Scientist: The target is a DUF4296 domain-containing protein from Flavobacterium: MKKIVVLFIFTLLACSENPVKKPKNLLDEETMENILFDVAVLQAAQANSPQILQNNNINHKDYIYKKYKIDSVTFHENNKYYAGDVRKFKHLHKRILERLEKLQQAK

The starting binder is this nanobody: EVQLVESGGGLVQPGGSLTLSCAASGFTLSDLEMAWYRQAPGKKRELVAYINDVGITIYMKSVKGRFTISRDNAKNSVYLQMNSLRAEDTAVYYCAAIYPGSREFYWGQGTLVTVSS

A model of the two together, with the target as the first chain:
Amino acid sequence: MKKIVVLFIFTLLACSENPVKKPKNLLDEETMENILFDVAVLQAAQANSPQILQNNNINHKDYIYKKYKIDSVTFHENNKYYAGDVRKFKHLHKRILERLEKLQQAK
Amino acid sequence: EVQLVESGGGLVQPGGSLTLSCAASGFTLSDLEMAWYRQAPGKKRELVAYINDVGITIYMKSVKGRFTISRDNAKNSVYLQMNSLRAEDTAVYYCAAIYPGSREFYWGQGTLVTVSS
């Protein structure tokens, strides 16, 4: 009975680990959140007024990579890593939505 | 002293135009995201237009094509050009500076725009 209970607790802890391999250049959570928020804003701007990007000569990937000093490999690996961590992904997604809502209806 | 000061509000007829200005003193706008918000009587404050540090913009649906947000980092200022004004555009307009990470907002005191025939 006691050994079975200890085994169940151990298996629950193991289920919380991210199955995705850690990136070589792991970005901290705040940096990743800022990147994903900026991506969301760029996507909204593209949908809102496609002409804005033409007028400002902005490439979405170029802007993000230059601003955060990362390359496409670093971004892709971190995006997969954070998306594979259920608790961090949920937390990041919630914070990004809160920031977008704040931007829409700030008081 | 750190301030955001809006100006350019007033009374205008439907179909008219106004340019709102927002000037910062005591701090620099060039690295900040900027936005115009408005609040009509009895309504929630709502985003009108947003511009980031490199000039990427978002507009609320009802003002898209009529309003233009712009920034002049050399003058430490942000503008809202409002064309084809309608009665429903009547509100107090607020300039906001959004610090990097988009977690903190700094507000001006507002400027009143009244669109009435």

Colleague: Every structure, and every gain, loss or lack of change described here, is computed rather than measured.

Scientist: Numbering sequentially along each chain, what does I to T at binder position 56, in CDR2, do?

Colleague: It is expected to reduce affinity, so the starting design remains the current lead. I56 rests against target L42 and I58. Smaller, polar threonine probably suits that hydrophobic patch less well, but the mutant cannot be placed reliably enough to tell.

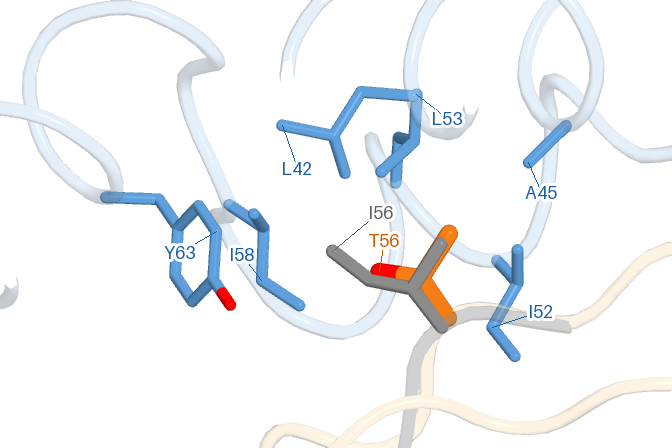
I to T at position 56, with the old side chain gray, the new one orange and target residues, including L42 and I58, blue. Each close-up shows one of several predicted models, with close polar atoms joined by dashes; the text goes by what most predictions agree on, which may be fewer bonds.

Scientist: What about G to S at position 101 with S to Y at 102, in CDR3?

Colleague: The pair ranks about the same and is not kept. Position 101 trades a backbone hydrogen bond to target R99 for a faint contact with target N34. Position 102 leaves target F37, and binder R103 loses its salt bridge to target E33. The contacts don't explain why these losses are tolerated.

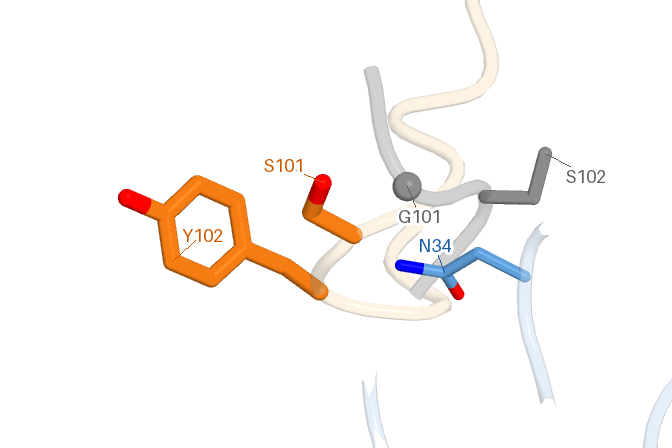
G to S at position 101 and S to Y at 102 near target N34, with the old binder overlaid on the new pose.

Scientist: And D to E at position 53, in CDR2?

Colleague: This mutant is a better predicted binder and becomes the current lead. Glutamate keeps the hydrogen bond to target Y63, also packs against that residue, and forms a salt bridge with target K67. Its extra methylene plausibly supplies the reach.

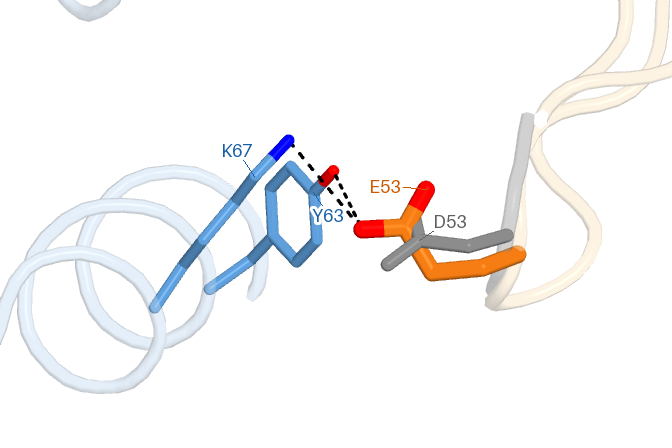
D to E at position 53, beside target Y63 and K67.

Scientist: How does P to N at position 100, in CDR3, fare?

Colleague: It ranks far higher and is carried forward. Proline has no stable contact and asparagine only grazes target R99, so direct contacts explain little. Removing proline's backbone constraint may let the loop settle more favorably.

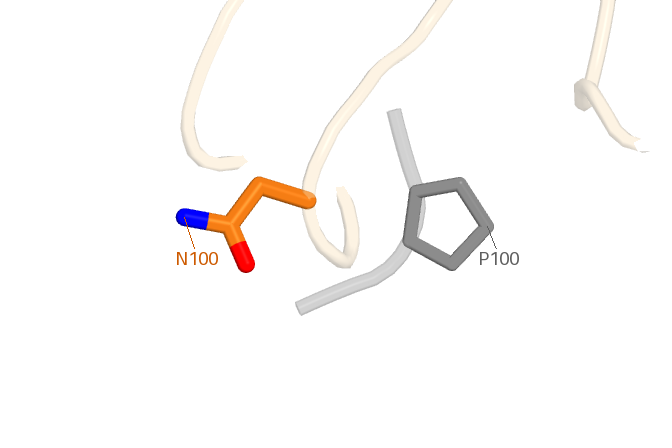
P to N at position 100, with no target residue near enough to show.

Scientist: What follows from Y to I at position 59, in CDR2?

Colleague: Predicted affinity is essentially unchanged, so Y59 stays. The hydrogen bond to target N48 uses the binder's backbone, which isoleucine supplies equally well. New contacts from binder M60 to target Q104 and binder S102 to target L103 bring no evident benefit.

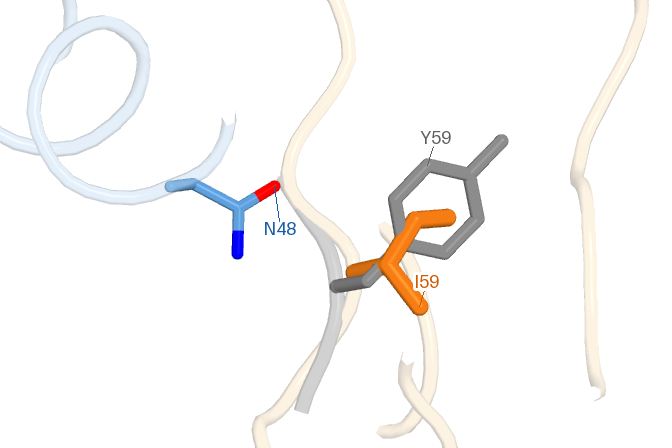
Y to I at position 59, beside target N48.

Scientist: And N to W at position 52, in the same loop?

Colleague: That gives a poorer predicted binder, and N52 is retained. Asparagine just brushes target Y63, whereas tryptophan presses against target D38, V41, L42 and Y63. However, binder Y50 loses its packing with V41, and binder E53 with Y63, suggesting that the bulky ring displaces useful neighbors.

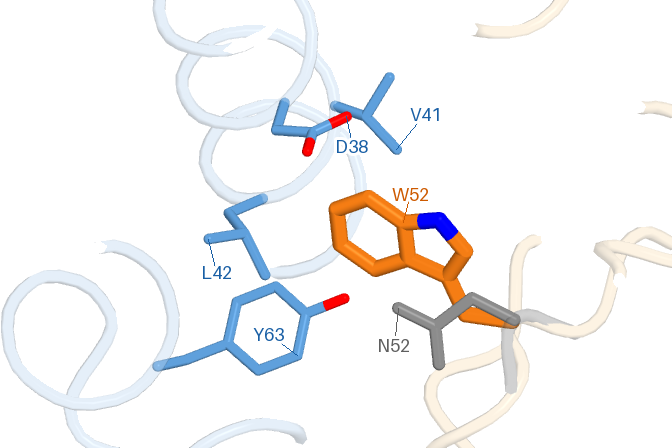
N to W at position 52, among target D38, V41, L42 and Y63.

Scientist: What about Y to F at position 50, also in CDR2?

Colleague: It ranks level with the current lead, which keeps tyrosine. Either ring lies against target V41 and L103, so the hydroxyl appears dispensable on this nonpolar surface.

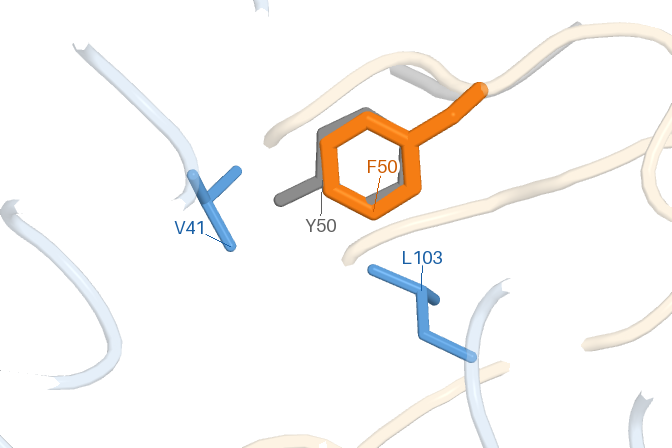
Y to F at position 50, with target V41 and L103.

Scientist: In CDR3, what do G to V at position 101 and R to Y at 103 do together?

Colleague: They are expected to reduce affinity sharply, and both are dropped. In the current lead, G101's backbone bonds to target R99, while binder R103 makes a salt bridge to target E33 and hydrogen bonds to target N34 and K102. The mutant has no dependable modelled position. Losing arginine's charge could matter, but the mutations' effects can't be separated.

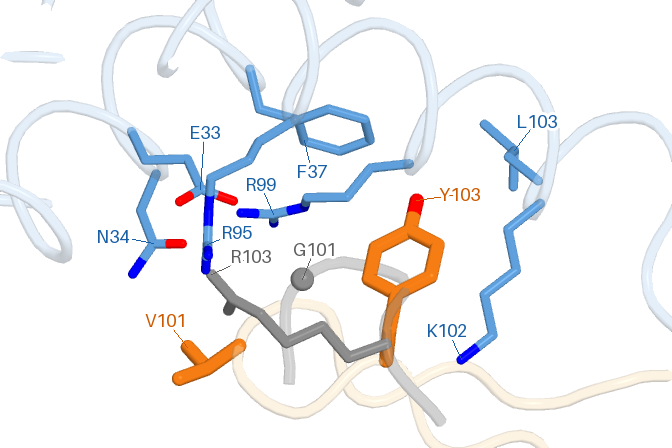
G to V at position 101 and R to Y at 103, with target residues including E33, N34, R99 and K102.

Scientist: And S to Y at position 102 alone?

Colleague: This mutant ranks far lower, so serine stays. Both residues contact target F37, leaving the drop unexplained. The earlier pair containing this tyrosine is neutral, but has different residues at 53, 100 and 101, so its effect may depend on its surroundings.

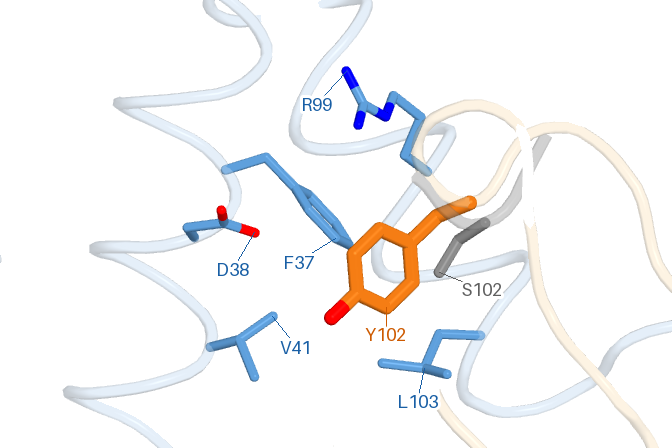
S to Y at position 102, near target F37, V41 and R99.

Scientist: Back in CDR2, how does I to W at position 56 compare?

Colleague: It is a poorer predicted binder and is set aside. Tryptophan keeps isoleucine's contacts with target L42 and I58 and adds target A45, N59 and H60. With threonine also ranking lower, the site seems to prefer a medium-sized hydrophobic side chain.

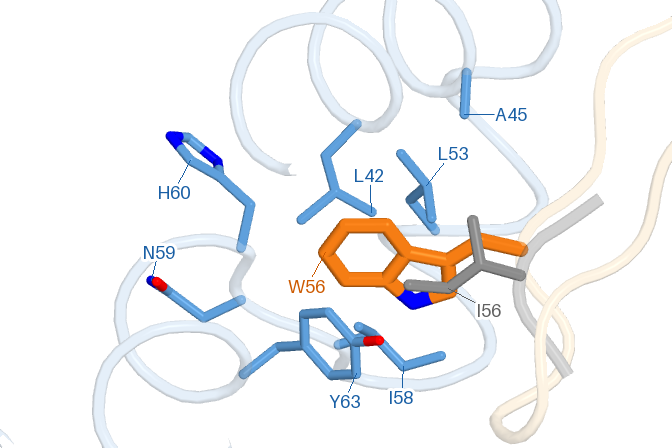
I to W at position 56, with target residues including L42, A45, I58 and H60.

Scientist: What about E back to D at position 53, with S to F at 102?

Colleague: No clear change in affinity is expected, and the current lead stands. Aspartate keeps the hydrogen bond to target Y63 but loses the packing. Phenylalanine extends beyond target F37 to V41, R99, L100 and L103. Among other shifts, backbone hydrogen bonds from binder L47 to target Q104 and binder R103 to target K102 disappear. Gains and losses may cancel.

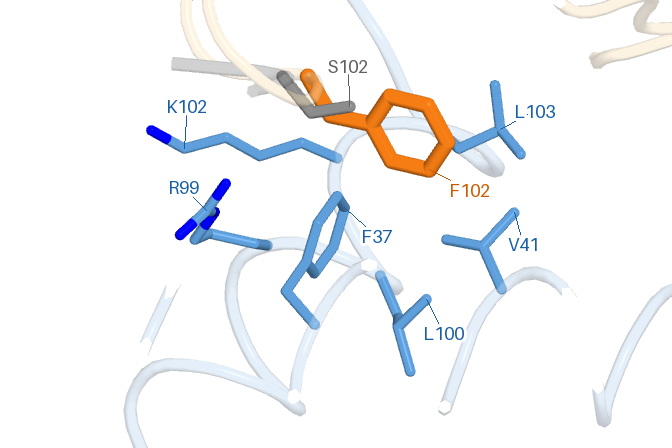
S to F at position 102, near target F37, V41, R99, L100 and L103.

Scientist: And N back to P at position 100, with S to G at 102?

Colleague: The combination ranks lower and is discarded. Proline gives up the light contact with target R99, and glycine only skims target F37 and R99, where serine sits against F37. Proline is the likelier cause, given the large gain on replacing it, though this pair doesn't isolate it.

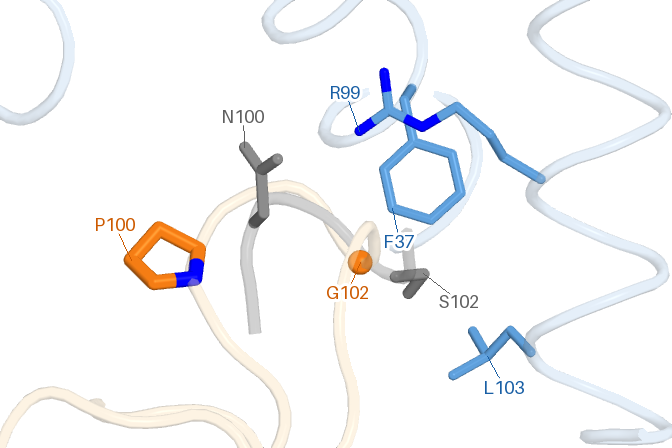
N to P at position 100 and S to G at 102, with target F37, R99 and L103.

Scientist: What does G to Y at position 101 do?

Colleague: It is expected to enhance affinity and joins the current lead. The backbone bond to target R99 survives, and the new ring meets target N34 and Y68, probably covering surface that glycine cannot reach. Meanwhile, binder F105 gains contact with target L103 as binder Y50 loses it.

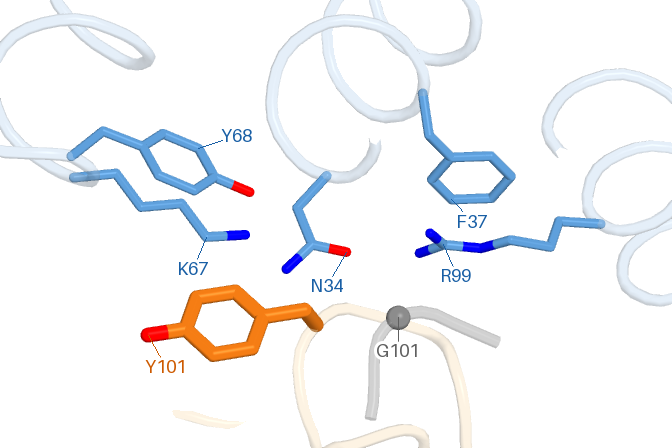
G to Y at position 101, with target residues including N34, Y68 and R99.

Scientist: How about E to M at position 53?

Colleague: The mutant is a much poorer predicted binder, so glutamate remains. Methionine still lies against target Y63 but loses the hydrogen bond. Aspartate and glutamate both make that bond, which suggests that the carboxylate matters here.

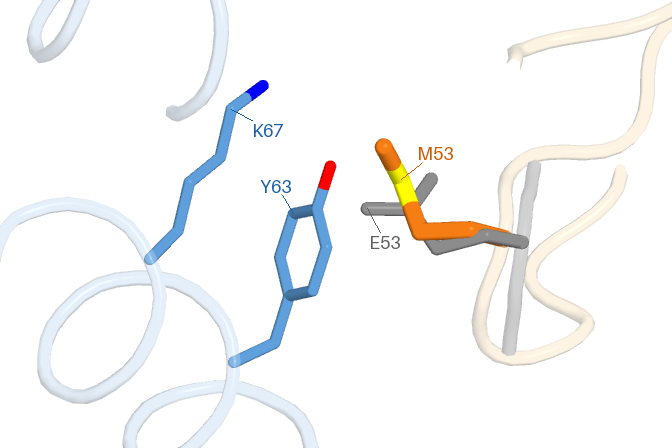
E to M at position 53, beside target Y63 and K67.

Scientist: And Y to V at position 50?

Colleague: A large reduction in affinity is expected, and Y50 is kept. Tyrosine reaches target V41, while valine makes no lasting target contact, although binder W107 gains one with target K107. Since phenylalanine is tolerated, the ring's reach is probably what counts.

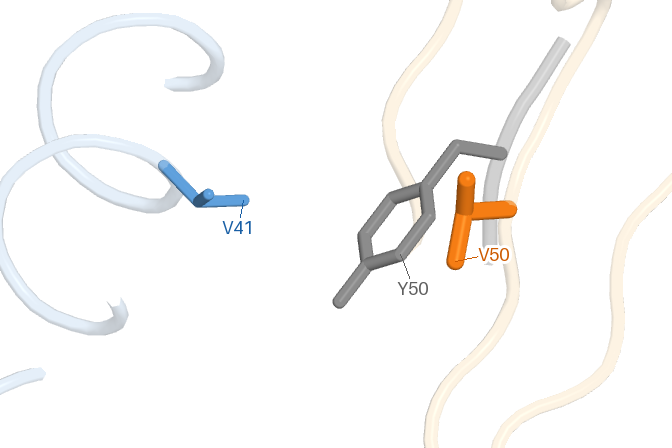
Y to V at position 50, near target V41.

Scientist: What happens with Y to N at position 59?

Colleague: It ranks about equal and isn't adopted. The backbone hydrogen bond to target N48 fades to a marginal contact, apparently at little cost.

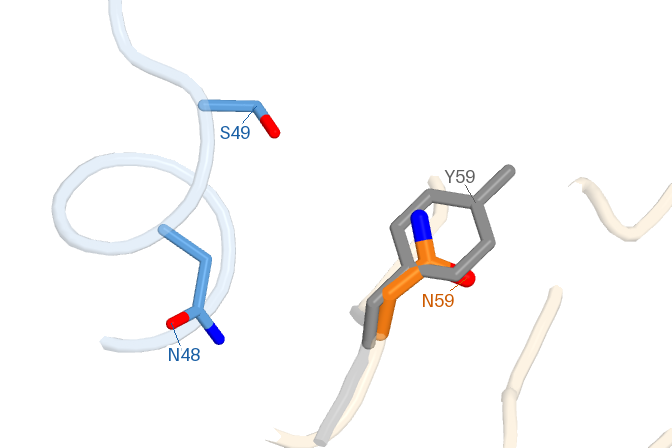
Y to N at position 59, beside target N48 and S49.

Scientist: And Y to S at that position?

Colleague: Predicted affinity again holds steady, leaving the current lead in place. Serine also trades the bond for a glancing contact with target N48, and binder M60 picks up target Q104. With isoleucine, asparagine and serine all neutral, this side chain seems to contribute little.

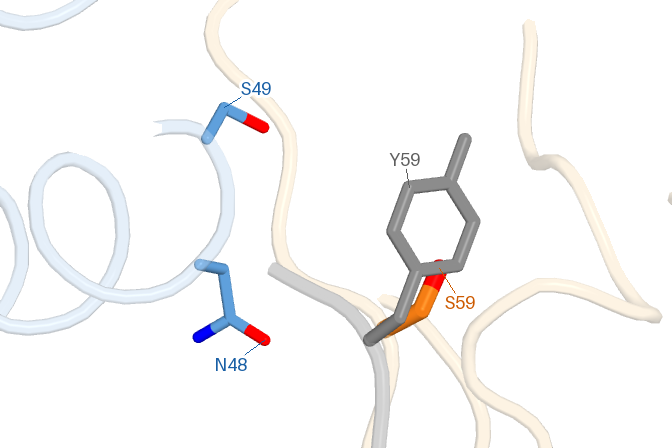
Y to S at position 59, beside target N48 and S49.

Scientist: What about V to I at position 54, in CDR2, with S to G at 102?

Colleague: Together they rank higher and give the new current lead. Isoleucine, like valine, leans on target Y63. Glycine exchanges serine's packing against target F37 for slight contacts with F37 and R99, and binder I58 regains contact with target A44. A fuller fit at 54 or a more flexible CDR3 might help, but neither mutation can take sole credit.

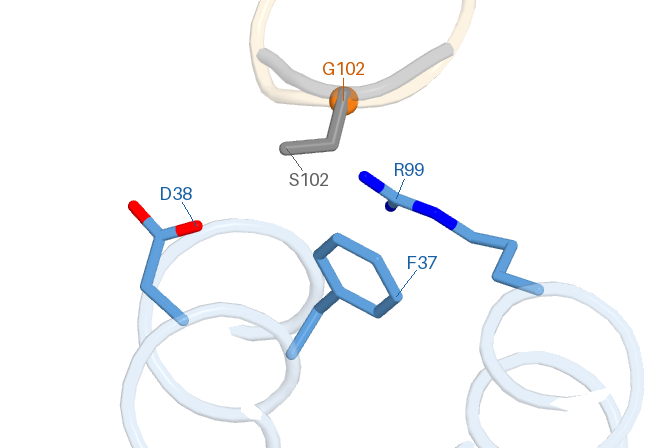
S to G at position 102, near target F37, D38 and R99.

Scientist: Which design ranks highest overall?

Colleague: That one, carrying D to E at 53, V to I at 54, P to N at 100, G to Y at 101 and S to G at 102. It is a far better predicted binder than the start, with a confidently modelled interface.

Its sequence is: EVQLVESGGGLVQPGGSLTLSCAASGFTLSDLEMAWYRQAPGKKRELVAYINEIGITIYMKSVKGRFTISRDNAKNSVYLQMNSLRAEDTAVYYCAAIYNYGREFYWGQGTLVTVSS

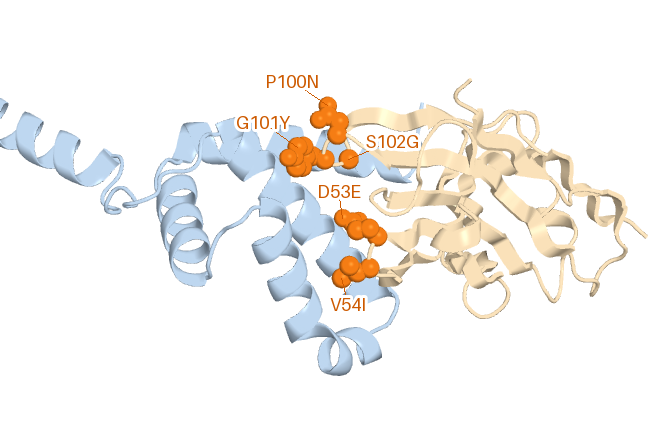
The whole final complex, with the target pale blue, the binder pale orange and side chains that differ from the start as orange spheres.

Scientist: So what does this target want from a binder?

Colleague: In CDR2, the predictions favor an aromatic ring at 50 against target V41, glutamate at 53 to bond with and pack against target Y63, and branched hydrophobic residues at 54 and 56 against target Y63 and L42. Position 59 is permissive.

In CDR3, they favor asparagine over proline at 100, tyrosine at 101 toward target N34 and Y68, and glycine at 102, at least alongside isoleucine at 54. Arginine at 103 pairs with target E33 and looks worth keeping. Binder Y37, L47, F105 and W107 hold the target stretch from K102 to A106, though no mutation tests them.

The predictions argue against tryptophan at 52 or 56, threonine at 56, valine at 50, methionine at 53, tyrosine alone at 102, and valine at 101 paired with tyrosine at 103. Touching more of the target is not enough to improve predicted affinity, particularly when neighboring contacts are lost.